Interviewer: An arginine on a helix of the target, a RidA family protein from Micrococcales, meets several side chains of our starting nanobody.

The target sequence is: MSLEFSNTPEVHAPLGTYSHVVKTPADAGLVYISGQVPVRQDGTWPKSFAEQADQVFANLAAHLAAEGLTPSDVIKVNSYIVDHEGDPGALLRARTKHFGDHLPAATGILIAGLINPEWKLEAEVIAIRR

The nanobody binder starts as: QVQLVESGGGLVQAGGSLRLSCAASGFKDSDNNMYWYRQAPGKEREWVAAIMPKLRIIRYADSVKGRFTISRDNAKNTVYLQMNSLKPEDTAVYYCNVLGRTSSGRRGDYWGQGTQVTVSA

In silico complex, binder last:
Amino acid sequence: MSLEFSNTPEVHAPLGTYSHVVKTPADAGLVYISGQVPVRQDGTWPKSFAEQADQVFANLAAHLAAEGLTPSDVIKVNSYIVDHEGDPGALLRARTKHFGDHLPAATGILIAGLINPEWKLEAEVIAIRR
Amino acid sequence: QVQLVESGGGLVQAGGSLRLSCAASGFKDSDNNMYWYRQAPGKEREWVAAIMPKLRIIRYADSVKGRFTISRDNAKNTVYLQMNSLKPEDTAVYYCNVLGRTSSGRRGDYWGQGTQVTVSA
Repeated sequence: MSLEFSNTPEVHAPLGTYSHVVKTPADAGLVYISGQVPVRQDGTWPKSFAEQADQVFANLAAHLAAEGLTPSDVIKVNSYIVDHEGDPGALLRARTKHFGDHLPAATGILIAGLINPEWKLEAEVIAIRR
Repeated sequence: QVQLVESGGGLVQAGGSLRLSCAASGFKDSDNNMYWYRQAPGKEREWVAAIMPKLRIIRYADSVKGRFTISRDNAKNTVYLQMNSLKPEDTAVYYCNVLGRTSSGRRGDYWGQGTQVTVSA
């Protein structure tokens, strides 16, 4: 069973590193991973947006691995971003480092804040179990 | 075979101007986001400017807004950084960065070797 990715020519091409549509096999199981915050295993977190983005995606990758999955099993990534004036390349760099060439469906939005005001982003994924 | 080559650095007096260039080759796509970073001695690398052609977004760090202008020559796959009203605190090695695919399709985080900018008082 494999994922199918598509970008209909009736809509503009993707404007970033994602696919417009990801289709799953009809009988694939779904794995939902709660939104990850930039908190390390020891309960601390880095201060910069770039380091926080790296930590969030490292946490997502760790959850996938614990479920016997890899980033290629991810069908949707939702990113919630507080830091609007920081380095705009840092999030994509973190995704590329941890998720490689994989192009899931994606949503990225700027929000007013997270539960802890020191956290600059949160990200959640939906994956499939094959 | 990806290559990012910065040029245009040099020594300039405060208040002067320089224009940096970054020539990109070996990338599969011609509309990659392109970024300028800088690193002063003893400091961490910091972001300076970004141009994102697909999104039609240009962004600047607060410290350079109004003084620096990023632009792009689509035909040459080259990005420029026009630096006006230079200050001694702008002294750094300036790096060009692309997050993109090689001609073989592999996606990565690519950096040039940098060009030195020195602003004397």

What surrounds that arginine?

Designer: It is the target's Arg93, met by the binder's Tyr37, Asn97, Leu99 and Asp109. Nearby, the binder's Tyr35, Trp47 and Met52 gather around the target's Pro88. All structures and effects on binding here are a prediction model's judgments, not measurements.

Interviewer: The first step puts isoleucine in place of Ala50, a CDR2 residue that grazes the target's Pro88. What happens?

Designer: The mutation is predicted to be strongly deleterious. No reliable pose emerges, possibly because a branched side chain has no room there.

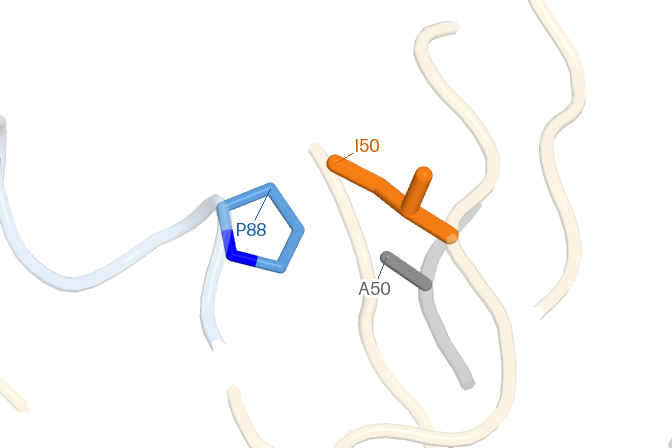
Isoleucine in place of Ala50 near the target's Pro88, with the old side chain gray, the new one orange and target residues blue. Dashes in these pictures mark polar contacts in a single prediction; some don't hold up in repeat predictions, and the text doesn't count them.

Interviewer: What about tryptophan in place of Leu99 in CDR3, which rests on the target's Leu92 and Arg93?

Designer: That is predicted to be deleterious. Tryptophan touches the target's Leu92 and Thr96 but leaves Arg93, and the binder's Arg107 loses its contacts with the target's Thr17 and Asp101. The large ring may displace the loop.

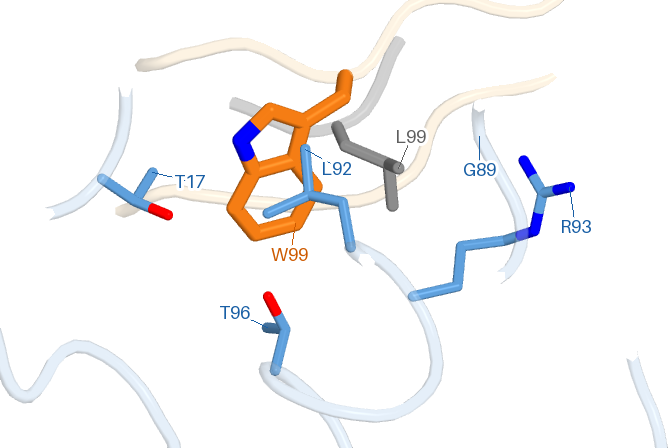
Tryptophan in place of Leu99, with the target's Leu92, Arg93 and Thr96.

Interviewer: Next comes threonine in place of both Tyr35 in CDR1 and Gly105 in CDR3. The tyrosine lies against the target's Pro88 and Gly89, while the glycine skims its Asp101.

Designer: The pair is predicted to be deleterious. Thr35 makes no stable contact, and Thr105 stays marginal. The binder's Arg106 gains a backbone hydrogen bond to the target's Asp101, while its Arg107 leaves the target's Thr17. Lost packing at position 35 is a plausible cause, though neither mutation is isolated.

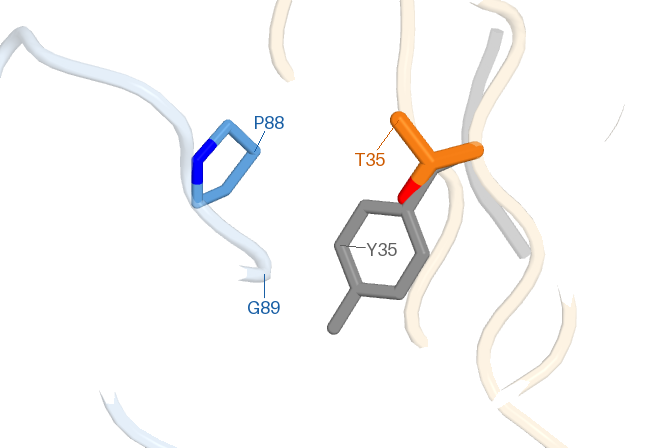
Threonine in place of Tyr35, with the target's Pro88 and Gly89.

Interviewer: And arginine in place of Ala50, the small residue beside the target's Pro88?

Designer: A strongly deleterious effect is predicted, with no dependable pose. Since isoleucine and arginine differ so much in chemistry, size is the likely shared problem.

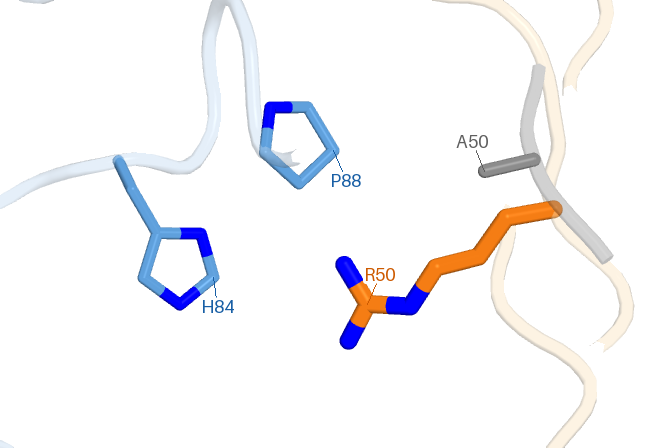
Arginine in place of Ala50, with the target's His84 and Pro88.

Interviewer: How does isoleucine fare in place of Leu99, on the target's Leu92 and Arg93?

Designer: It is predicted to be beneficial and gives a new running best. Isoleucine keeps both contacts and adds the target's Thr96. Branching closer to the backbone seems to fit the same hydrophobic volume better against this helix.

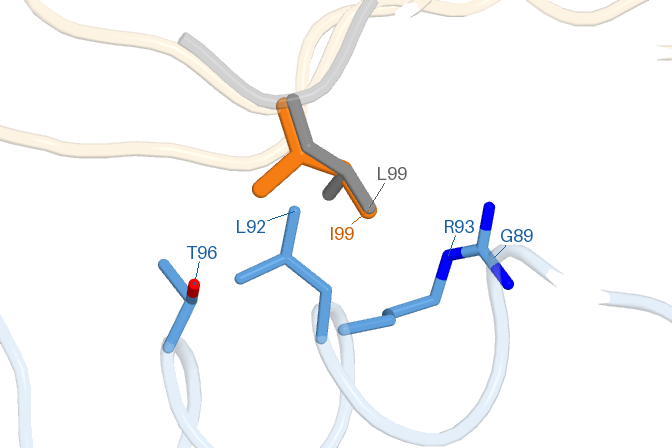
Isoleucine in place of Leu99, with the target's Leu92, Arg93 and Thr96.

Interviewer: Now take leucine in place of both Asn33 in CDR1 and Asn97 in CDR3. The former brushes the target's Leu92, and the latter hydrogen bonds to its Arg93.

Designer: Together they are predicted to be strongly deleterious, leaving no trustworthy pose. Leucine's side chain cannot accept a hydrogen bond from arginine, which may matter, but position 33 could share the blame.

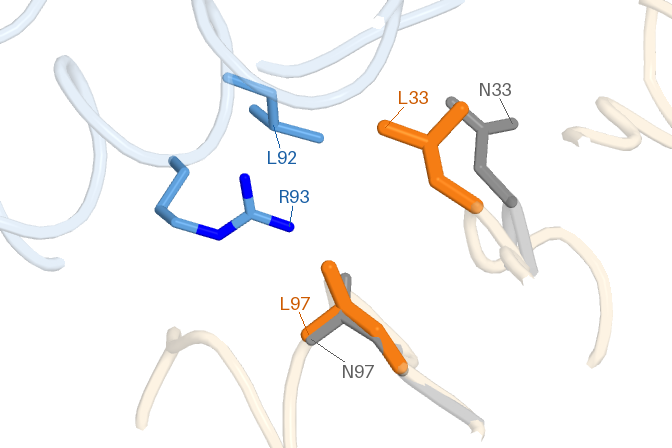
Leucine in place of Asn33 and Asn97, overlaid on the earlier design's pose, with the target's Leu92 and Arg93.

Interviewer: In CDR2, we have histidine in place of Lys54 and lysine in place of Arg59. Lys54 leans on the target's Leu15, and Arg59 just reaches its His84.

Designer: This step is predicted to be deleterious. His54 still meets Leu15, but Lys59 has no stable contact, and the binder's Met52 comes off the target's Pro88. Either mutation might loosen the fit of CDR2.

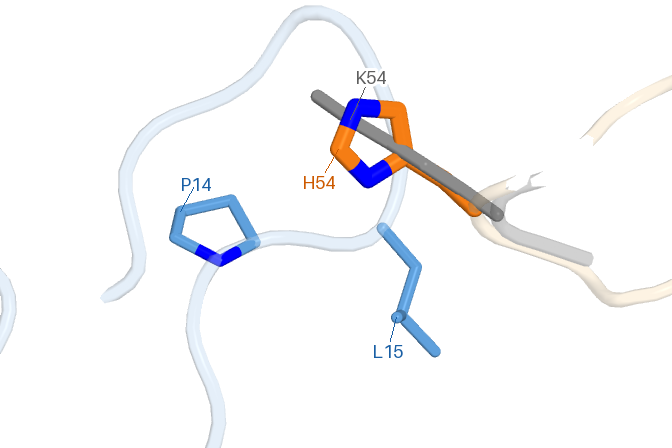
Histidine in place of Lys54, with the target's Pro14 and Leu15.

Interviewer: What of glycine in place of Asp109, the CDR3 residue that lies against the target's Arg93 and forms a salt bridge with it?

Designer: The prediction is strongly deleterious, and the binder cannot be placed with confidence. Glycine removes the negative charge and frees the backbone, and either could unsettle the interface.

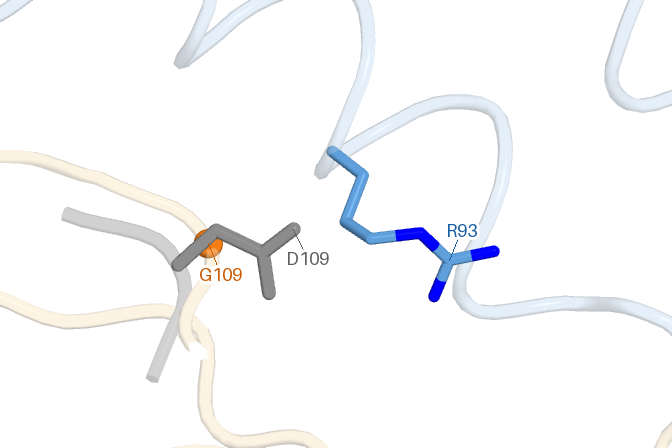
Glycine in place of Asp109, with the target's Arg93.

Interviewer: Consider lysine in place of Arg107 in CDR3. In the running best, that arginine touches the target's Thr17 and Thr96 and has a backbone hydrogen bond to its Asp101.

Designer: It is predicted to be deleterious. Lysine keeps Thr96 and the hydrogen bond but loses Thr17. The binder's Arg101 gains a salt bridge to the target's Asp101 and a hydrogen bond to its backbone, apparently without compensating. Positive charge alone does not seem to be what position 107 needs.

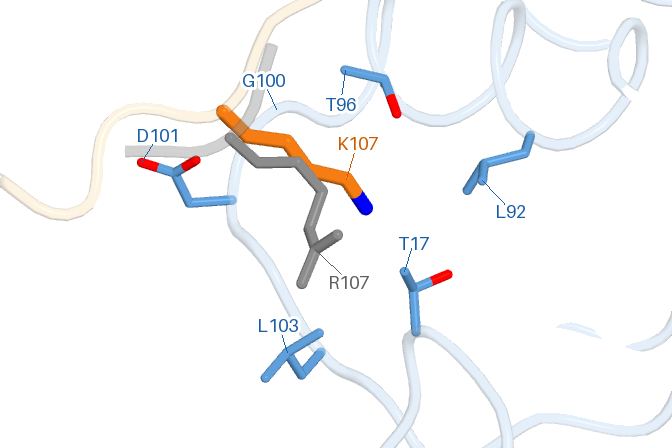
Lysine in place of Arg107, with the target's Thr17, Thr96 and Asp101.

Interviewer: Then comes aspartate in place of Asn97, which hydrogen bonds to the target's Arg93, with tyrosine in place of Ile99, which covers the target's Leu92, Arg93 and Thr96.

Designer: The combination is predicted to be deleterious. Asp97 forms a salt bridge with Arg93. Tyr99 touches the target's Thr17, Leu92 and Thr96, hydrogen bonding to the last, but leaves Arg93, and the binder's Arg107 loses its backbone hydrogen bond. The resemblance to tryptophan suggests the ring is at fault, though the mutations are not separated.

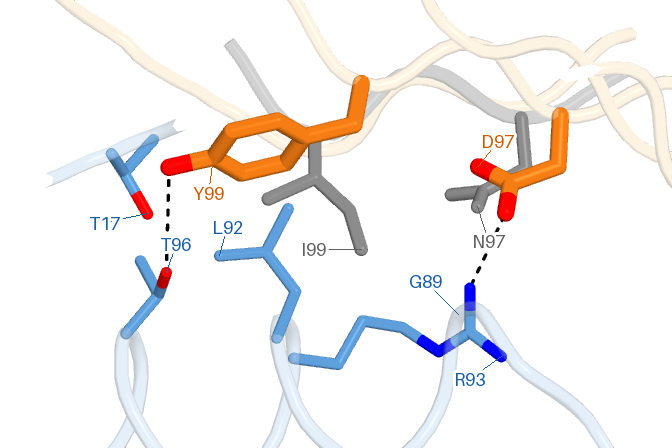
Aspartate in place of Asn97 and tyrosine in place of Ile99, with the target's Thr17, Leu92, Arg93 and Thr96.

Interviewer: And phenylalanine in place of Leu55, which sits in CDR2 against the target's Leu15?

Designer: A deleterious effect is predicted. Phenylalanine meets the same residue, so the contacts do not explain it.

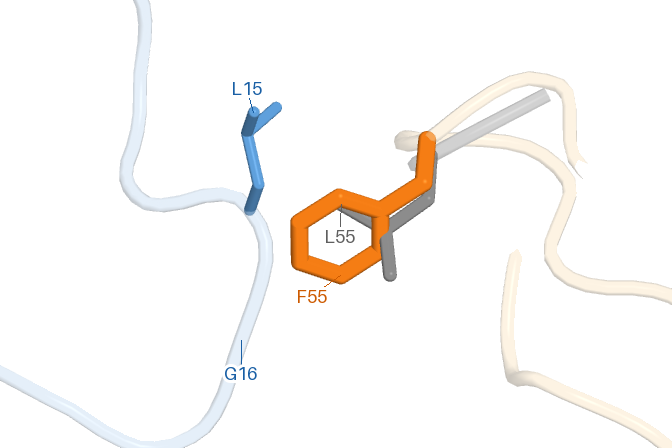
Phenylalanine in place of Leu55, with the target's Leu15 and Gly16.

Interviewer: What does valine do in place of Ile99, over the target's Leu92, Arg93 and Thr96?

Designer: It is predicted to be deleterious. All three contacts remain, but with one carbon fewer, valine probably fills the space less well.

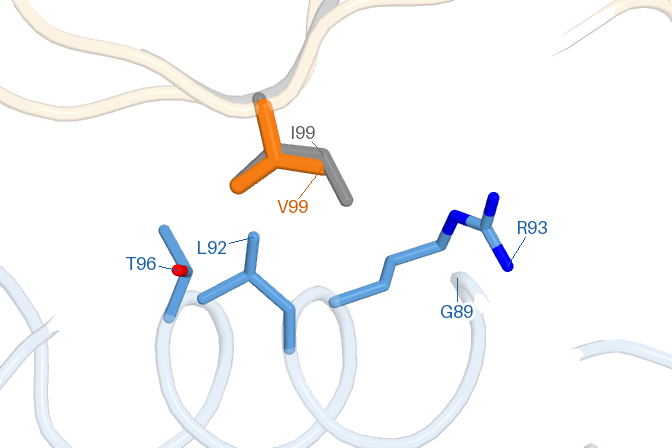
Valine in place of Ile99, with the target's Leu92, Arg93 and Thr96.

Interviewer: How about tyrosine in place of Gly105, which hardly reaches the target's Asp101?

Designer: That is predicted to be neutral, so the running best keeps glycine. Tyrosine also only grazes Asp101, suggesting a position largely exposed to solvent.

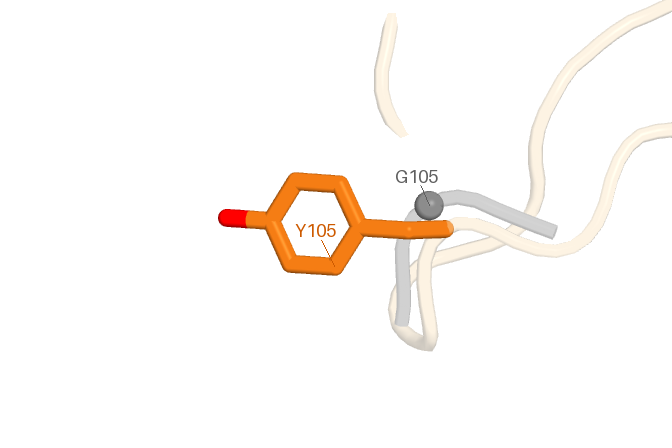
Tyrosine in place of Gly105, with no target residue near enough to draw.

Interviewer: Within CDR3, take proline in place of Arg101 and isoleucine in place of Arg107. Arg101 has no stable target contact, while Arg107 meets the target's Thr17 and Thr96 and has that backbone hydrogen bond to Asp101.

Designer: The step is predicted to be beneficial, and both mutations join the running best. Pro101 stays off the target. Ile107 keeps the hydrogen bond and trades the threonine contacts for packing against the target's Asp101 and Leu103. Isoleucine may suit that leucine, and proline may stiffen the loop, but neither can be credited alone.

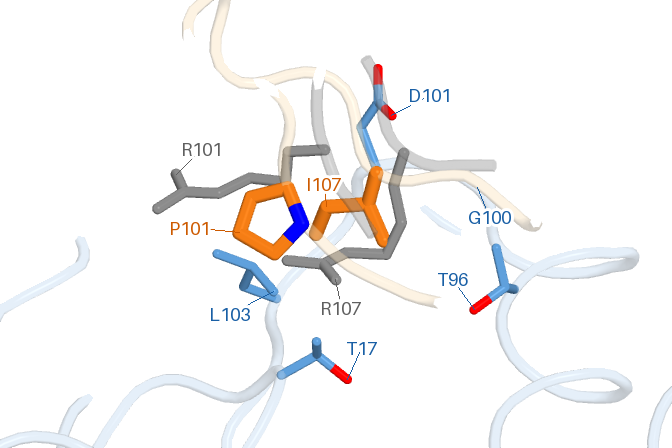
Proline in place of Arg101 and isoleucine in place of Arg107, with the target's Thr17, Asp101 and Leu103.

Interviewer: What about glutamate in place of Asp109, the salt bridge partner of the target's Arg93?

Designer: This is predicted to be deleterious. Both the packing and the salt bridge persist, so the contacts offer no explanation. Perhaps the longer side chain pairs less comfortably.

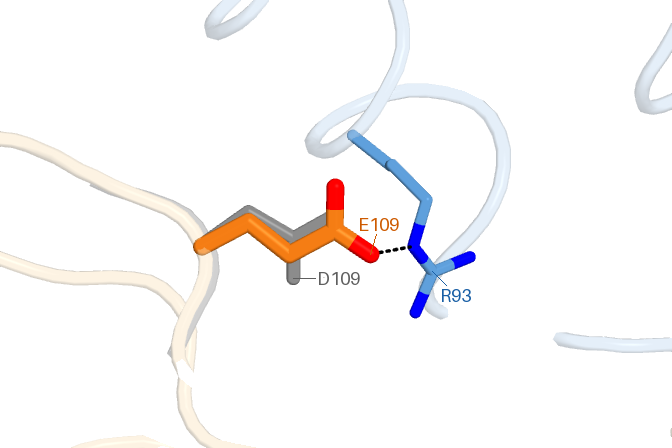
Glutamate in place of Asp109, with the target's Arg93.

Interviewer: And leucine in place of Gly108, a CDR3 residue in faint contact with the target's Thr96?

Designer: The predicted effect is deleterious. Leucine finds no stable partner, and the loop may need the backbone freedom of glycine.

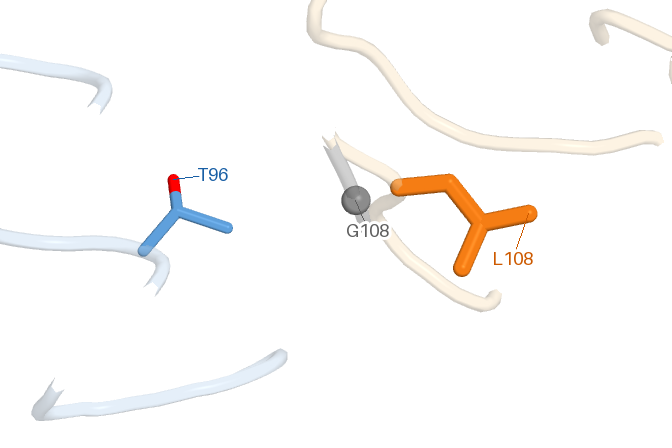
Leucine in place of Gly108, with the target's Thr96.

Interviewer: How does tyrosine fare in place of Asp109, which pairs with the target's Arg93?

Designer: It is predicted to be strongly deleterious, with no credible pose. Both uncharged replacements lose the pose while glutamate keeps it, which points to a need for negative charge.

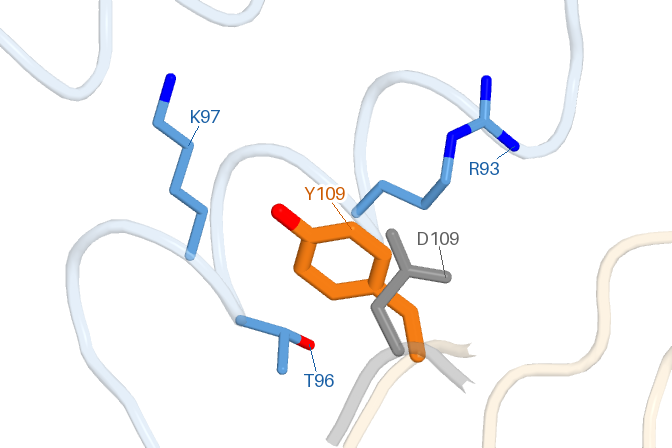
Tyrosine in place of Asp109, with the target's Arg93, Thr96 and Lys97.

Interviewer: What happens with leucine in place of Tyr35, which lies on the target's Pro88 and Gly89?

Designer: The mutation is predicted to be beneficial and is carried forward. Leu35 keeps Pro88, while the binder's Ile99 takes over the contact with Gly89. A compact hydrophobic side chain may let the surfaces settle together while still reaching the proline, which threonine does not.

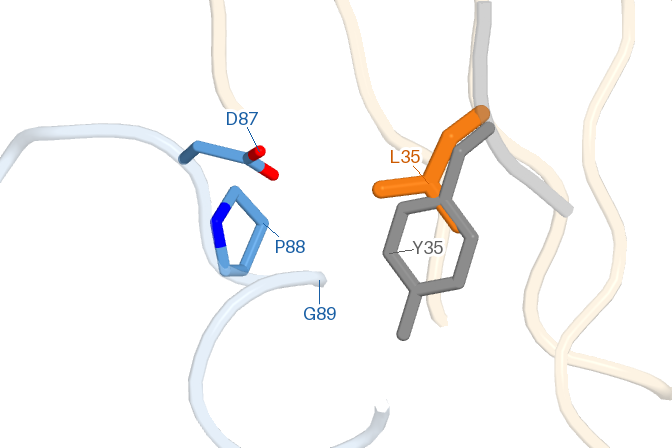
Leucine in place of Tyr35, with the target's Asp87, Pro88 and Gly89.

Interviewer: Which design is best overall?

Designer: The one with leucine in place of Tyr35, isoleucine in place of Leu99, proline in place of Arg101 and isoleucine in place of Arg107. It is predicted to be far better than the start, and its interface is modelled with confidence.

Its sequence is: QVQLVESGGGLVQAGGSLRLSCAASGFKDSDNNMLWYRQAPGKEREWVAAIMPKLRIIRYADSVKGRFTISRDNAKNTVYLQMNSLKPEDTAVYYCNVIGPTSSGRIGDYWGQGTQVTVSA

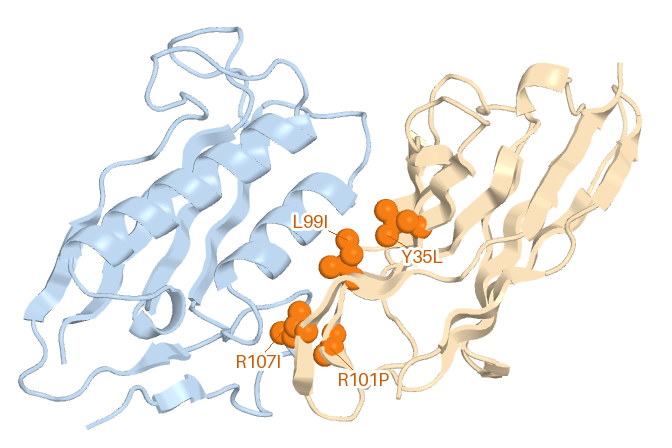
The final complex, with the target pale blue, the binder pale orange and side chains that differ from the start as orange spheres.

Interviewer: So what does this target want from a binder?

Designer: The predictions favor surrounding the target's Arg93 with an acid at binder position 109, preferably aspartate, and hydrogen bonds from Tyr37 and Asn97. Along the same helix, they favor isoleucine at binder position 99 over leucine, valine or an aromatic ring.

Around the target's Pro88, the preferred binder surface is hydrophobic: Leu35, Trp47, Met52 and a small Ala50. The binder's Lys54 and Leu55 cover the target's Leu15, and its Arg59 hydrogen bonds to the backbone of the target's His84 and Glu85. In CDR3, Ile107, favored together with Pro101, touches the target's Thr17 and Leu103 and keeps a backbone hydrogen bond to its Asp101, which also forms a salt bridge with the binder's Arg106.

The predictions argue most strongly against bulk at binder position 50, losing the acid at 109, and leucines at 33 and 97 together. They also disfavor phenylalanine at 55, lysine at 107 and leucine at 108. Overall, they favor keeping the polar partners of the target's Arg93 and fitting medium-sized aliphatic side chains around them.